User: A phenylalanine on a helix sits at the heart of this site on a BPSL0761 family protein from Burkholderiales. How does the starting nanobody meet it?

Target: MTMPDERTRALRWAGEFLLKVQFGEEFSAEIKREVKFILRHYPRDFEIKDQARFDASRSTSVWEQWLGPEDSDLR

Starting nanobody: QVQLVETGGGLVQAGGSLRLSCAASGNFSSIDANGWYRQAPGKQRELVAAIDSYGLTVYADSVQGRFTISRDNAKNAVYLQMNSLTPEDTAVYFCNAQGPDPEDPDVILNYWGQGTQVTVSS

This is the structural model for those sequences.
Amino acid sequence: MTMPDERTRALRWAGEFLLKVQFGEEFSAEIKREVKFILRHYPRDFEIKDQARFDASRSTSVWEQWLGPEDSDLR
Amino acid sequence: QVQLVETGGGLVQAGGSLRLSCAASGNFSSIDANGWYRQAPGKQRELVAAIDSYGLTVYADSVQGRFTISRDNAKNAVYLQMNSLTPEDTAVYFCNAQGPDPEDPDVILNYWGQGTQVTVSS
Repeated sequence: MTMPDERTRALRWAGEFLLKVQFGEEFSAEIKREVKFILRHYPRDFEIKDQARFDASRSTSVWEQWLGPEDSDLR
Repeated sequence: QVQLVETGGGLVQAGGSLRLSCAASGNFSSIDANGWYRQAPGKQRELVAAIDSYGLTVYADSVQGRFTISRDNAKNAVYLQMNSLTPEDTAVYFCNAQGPDPEDPDVILNYWGQGTQVTVSS
């Protein structure tokens, strides 16, 4: 089961991973083109964090909450 | 048409800090993202850090927590703050910029600087 804060972190880490692939010299131009397509519309860090705060402010149960704030001491 | 110039390299003792700067000049409409790479003698060049135009950053595992990439869009400049340096950080550091090909915006063009030497002594 994925907790809301774990889901928030996964979405942020996915964006970071894709940026790393875009700069990786070991990846083909075809892979980087697909990464560029995904990143063009991928939610930015602040948008993900804003949605997490909004979700937490509207939810009374973790079963209803999609995203949630992360511990600020995490990466 | 785009030139990148790195500055800030040099000799520093282990535990010390350096700040690398990369200034972009020339004629391109935008830079989508920037990176710092390094190449130590006898090793392949590796990505150290990257930043996109919205501030998303990534780091190699070996520098996470010690290095910080930042970007000043008004100056077309990119920085790498390097703290807690060790001899293993000794390398030539290269600035990279990526921007769209004006004829095919799905193609990424890469621009490279000539590199700056960083040497960390014990």

Advisor: That is target Phe23, surrounded by the binder's Ala33, Tyr37, Leu47, Ala50 and Gln98. CDR2 covers nearby target Leu19, while CDR3 lies along target Arg33 and Lys36. Numbering is sequential along each chain rather than by an antibody scheme. All structures and binding outcomes here are computed predictions, without experimental support.

User: What does Y54R/V58S/I108N do in the first round?

Advisor: It is predicted to strengthen binding and becomes the template, the design that further mutations build on. Binder Arg54 adds hydrogen bonds to the backbone of target Leu39 and Tyr42, despite the like charge of target Arg44. Ser58 and Asn108 replace hydrophobic side chains and hydrogen-bond to the target's Glu16 backbone and Lys36, respectively. Binder Asp104 also gains a salt bridge to target Arg33. Any of these may contribute.

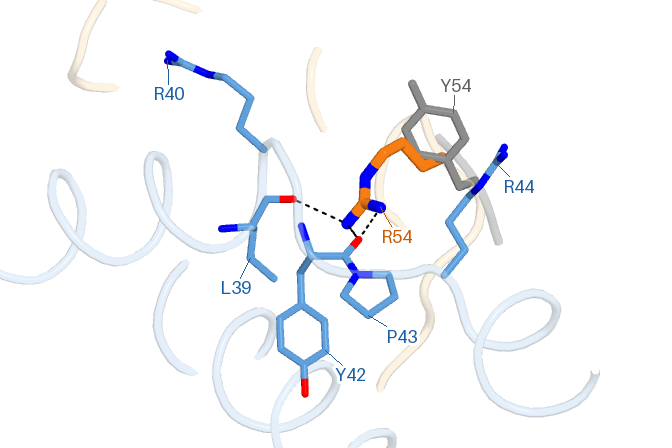
Y54R, old side chain gray and new orange, with target Leu39, Tyr42 and Arg44 in blue. Only one of the repeated predictions is pictured each time, with dashes for its possible hydrogen bonds; the description keeps to bonds found in a majority of the models.

User: And N34M/D52N/G99I?

Advisor: This is predicted to bind more tightly and becomes the new template. The mutated residues make little or no target contact, so the effect may be indirect. Binder Arg54 gains a salt bridge to target Glu47 while losing its bond to Leu39, and binder Asp32 trades its salt bridge with target Lys36 for a hydrogen bond to Gln22.

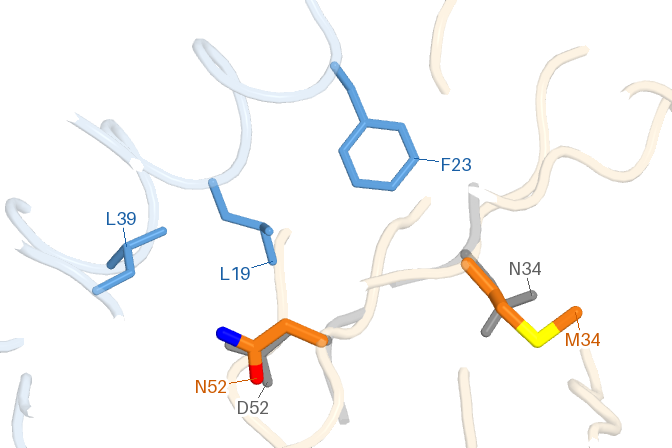
D52N and N34M with target Leu19, Phe23 and Leu39.

User: What about A33G/S58V/V107I?

Advisor: Predicted binding is about the same, so the template stays. Binder Gly33 lacks the methyl that rested on target Phe23, Ile107 settles against target Arg33, and Val58 touches the same residues as serine. Small gains and losses may cancel.

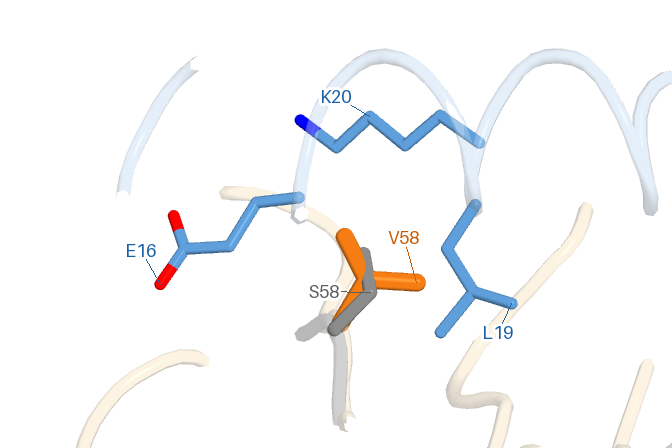
S58V with target Glu16, Leu19 and Lys20.

User: How does S58R/Y59L/N108E fare?

Advisor: It brings a large predicted loss. Binder Leu59 loses the backbone hydrogen bond to target Lys20, and the long Arg58 shifts from target Glu16 toward Phe23. Binder Glu108 forms a salt bridge with target Lys36, which apparently cannot offset the disturbance in CDR2.

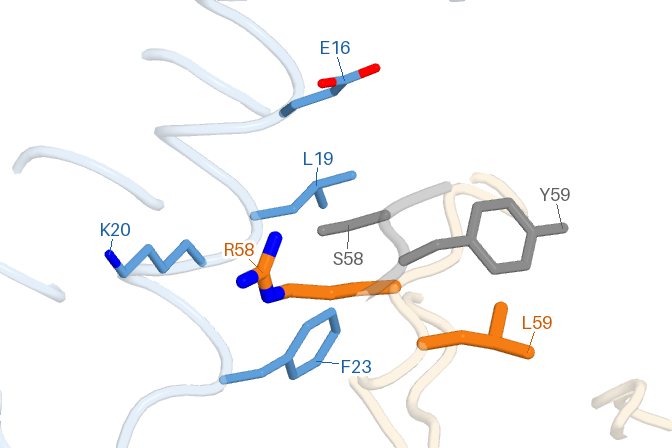
S58R and Y59L with target Glu16, Leu19, Lys20 and Phe23.

User: What happens with D32V/M34L/N108T?

Advisor: Binding is predicted to weaken greatly. Binder Val32 cannot keep aspartate's hydrogen bond to target Gln22, and Thr108 touches target Lys36 without asparagine's hydrogen bond. Position 34 remains peripheral, so the lost polar contacts are the likelier cause.

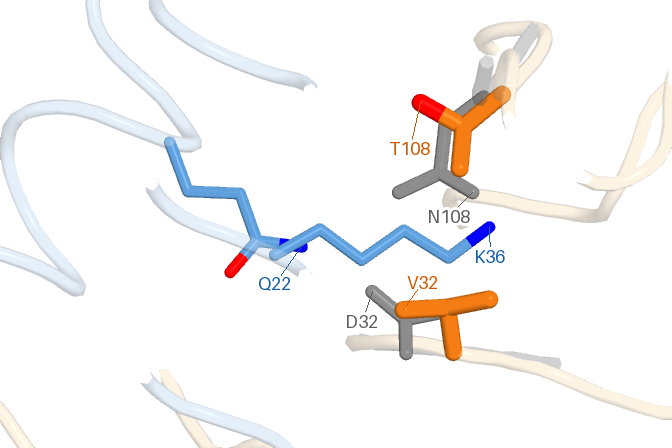
N108T and D32V with target Gln22 and Lys36.

User: And L56F/S58L/N108D?

Advisor: Predicted binding holds level, and the template is kept. Binder Phe56 reaches target Leu39, Tyr42, Pro43 and Arg44, Leu58 reaches target Phe23, and Asp108 pairs with target Lys36. However, the binder's Tyr37 and Leu47 lose their packing against target Phe23 and Lys20, respectively, perhaps cancelling the additions.

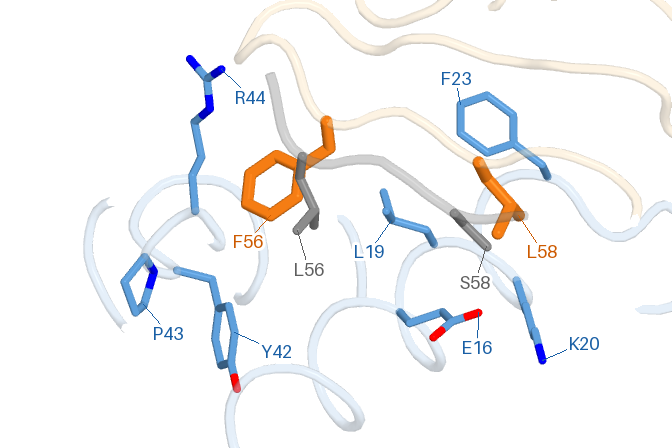
L56F and S58L with target Leu19, Phe23, Tyr42 and Arg44.

User: What does G35F/R54K/Y59F do?

Advisor: It is predicted to bind far more weakly. No reliable complex emerges, so new contacts cannot be read. In the template, binder Gly35 lies at the edge of target Phe23, where a ring might not fit, though the other mutations also alter residues that bond to the target.

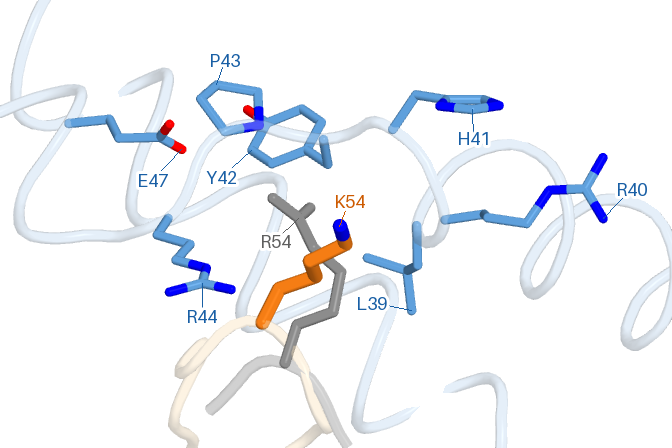
R54K with target Tyr42, Arg44 and Glu47.

User: How about D32A/N96Q/Q98K?

Advisor: The predicted loss is large. Binder Asp32 and Gln98 both hydrogen-bond to target Gln22, and neither replacement does. Lys98 also brings a positive charge near target Lys32, which probably repels it. Binder position 96 only grazes target Phe23 either way.

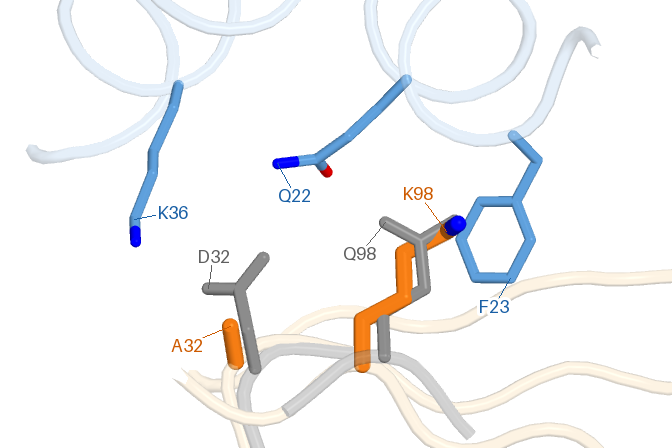
Q98K and D32A with target Gln22, Phe23 and Lys36.

User: What comes of I51P/R54N/P105S?

Advisor: This round is predicted to weaken binding sharply. Binder Asn54 bonds to the backbone of target Leu39 and Arg40 but gives up arginine's links to Tyr42 and Glu47. Pro51 may distort the strand entering CDR2, while Ser105 preserves the backbone bond to target Lys36.

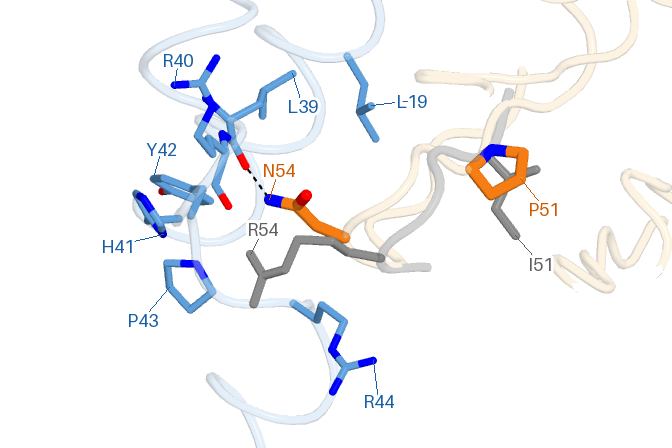
R54N and I51P with target Leu19, Leu39, Arg40 and Tyr42.

User: And G35E/D106R/V107T?

Advisor: Much weaker binding is predicted, with no dependable pose to explain it. Binder Glu35 might bury a charge beside target Phe23, and Arg106 puts a positive side chain where aspartate rested against target Arg33.

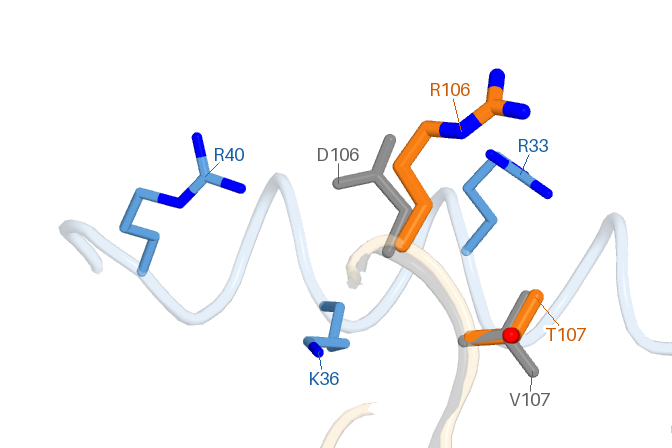
D106R and V107T, laid onto the template's pose, with target Arg33, Lys36 and Arg40.

User: What about G35D/N52F/D106I?

Advisor: It gives a large predicted loss, and the binder's placement is again uncertain. Every variant replacing binder Gly35 shares this result, suggesting there is little room beside target Phe23, although none changes that glycine alone.

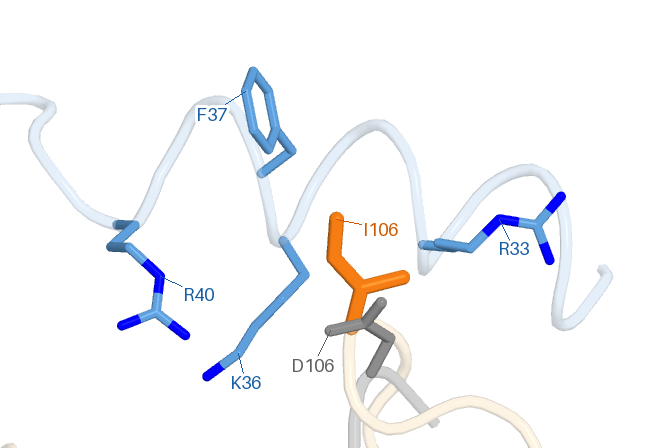
D106I with target Arg33, Lys36, Phe37 and Arg40.

User: How does N52F/R54I/D106Y compare?

Advisor: It is predicted to bind much more weakly. Binder Phe52 adds packing against target Leu19, Leu39 and Arg40, and Tyr106 against target Phe37. Yet Ile54 can neither hydrogen-bond to target Tyr42 nor pair with Glu47. Extra hydrophobic contact seems a poor substitute for those polar links.

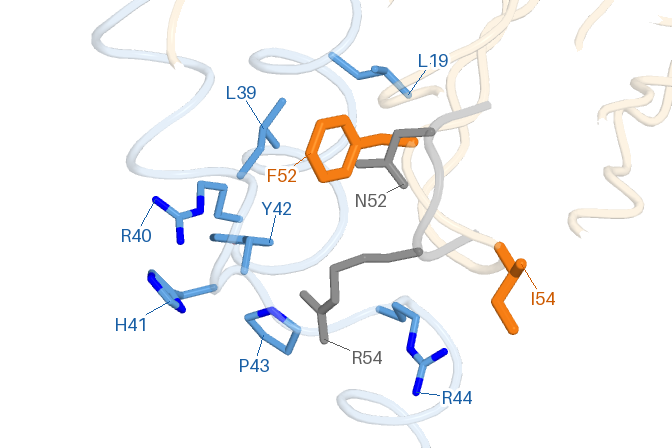
R54I and N52F with target Leu19, Leu39, Tyr42 and Arg44.

User: What does M34F/S58V/N108G do?

Advisor: It is predicted to weaken binding. Binder Gly108 has no side chain to bond with target Lys36, while Phe34 and Val58 keep much the same contacts as before. The binder's Asp32 and Tyr59 also lose their hydrogen bonds to target Gln22 and Lys20, so the cause may be shared.

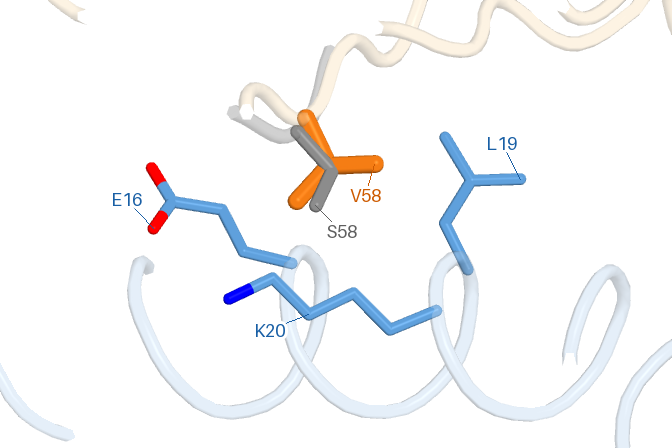
S58V with target Glu16, Leu19 and Lys20.

User: And N52T/L56F/N108Y?

Advisor: Predicted binding falls steeply. Binder Thr52 meets target Leu19 and Phe56 spreads over more surface, but Tyr108 drops the hydrogen bond to target Lys36, and binder Leu47 and Ser58 slip off target Lys20. Since L56F also appears in a neutral round, its companions or the combination seem more likely responsible.

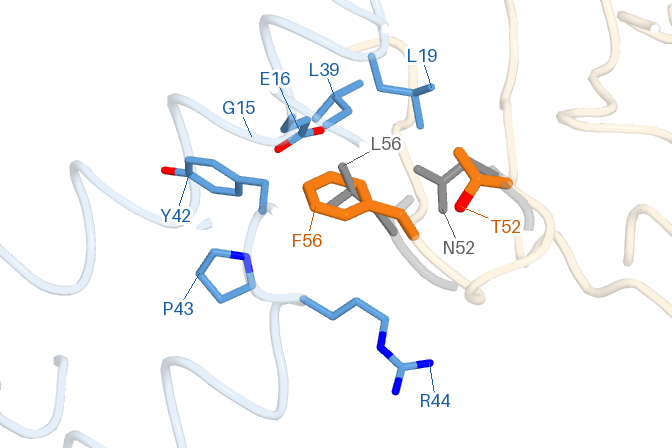
L56F and N52T with target Gly15, Leu19, Leu39 and Tyr42.

User: What happens with M34W/L56T/P105Q?

Advisor: Predicted binding is essentially unchanged, and the template stays. Binder Trp34 only brushes target Phe23, and Thr56 loosens contact with target Gly15 and Leu19. Gln105 keeps the bond to target Lys36, plausibly because it comes from the binder's backbone.

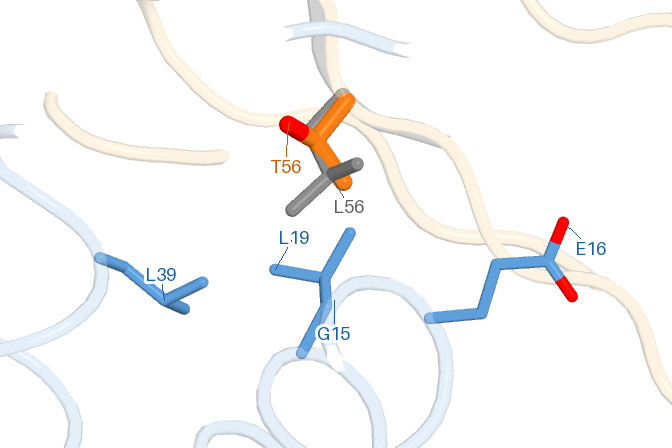
L56T with target Gly15, Glu16, Leu19 and Leu39.

User: How about I51P/T57H/S58A?

Advisor: A large loss of binding is predicted. Binder Ala58 loses contact with target Glu16, His57 stays marginal, and Leu56 lifts away from target Gly15 and Leu19. Both rounds containing Pro51 fare badly, consistent with a distorted CDR2, though neither isolates it.

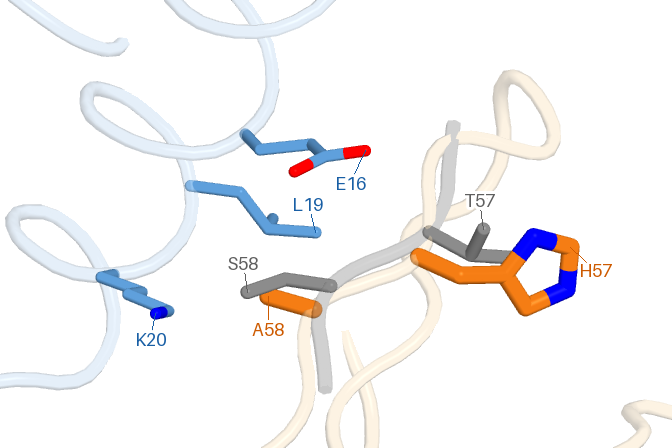
S58A and T57H with target Glu16, Leu19 and Lys20.

User: Which design is best overall?

Advisor: The template from the second round, carrying N34M/D52N/Y54R/V58S/G99I/I108N. It is predicted to bind far more tightly than the start, with moderate confidence in the modelled interface.

Final nanobody: QVQLVETGGGLVQAGGSLRLSCAASGNFSSIDAMGWYRQAPGKQRELVAAINSRGLTSYADSVQGRFTISRDNAKNAVYLQMNSLTPEDTAVYFCNAQIPDPEDPDVNLNYWGQGTQVTVSS

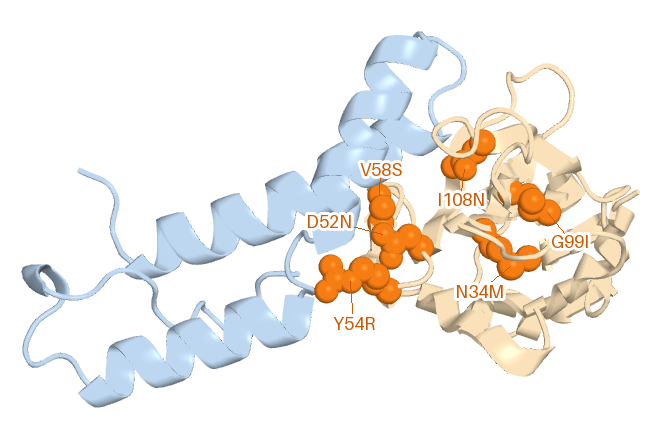
The final complex, target pale blue and binder pale orange, with side chains that differ from the start as orange spheres.

User: What does this target want from a binder?

Advisor: The predictions favor a hydrophobic center ringed by polar contacts, though grouped mutations make each preference an inference. The binder's Ala33, Tyr37, Leu47 and Ala50 enclose target Phe23, with Gly35 apparently leaving room.

Around that center, they favor a long, positive Arg54 to reach target Glu47 and the Tyr42 backbone, polar Asp32 and Gln98 for target Gln22, and a short hydrogen-bond acceptor such as Asn108 for target Lys36. Binder Ser58 and Tyr59 line the target helix near Lys20, while binder Arg45 and Asp104 pair with target Glu25 and Arg33. Binder positions 34, 56 and 105 appear more tolerant.

The predictions argue against bulk or charge at binder position 35, proline at 51, lysine at 98, and trading the surrounding hydrogen bonds for hydrophobic packing alone.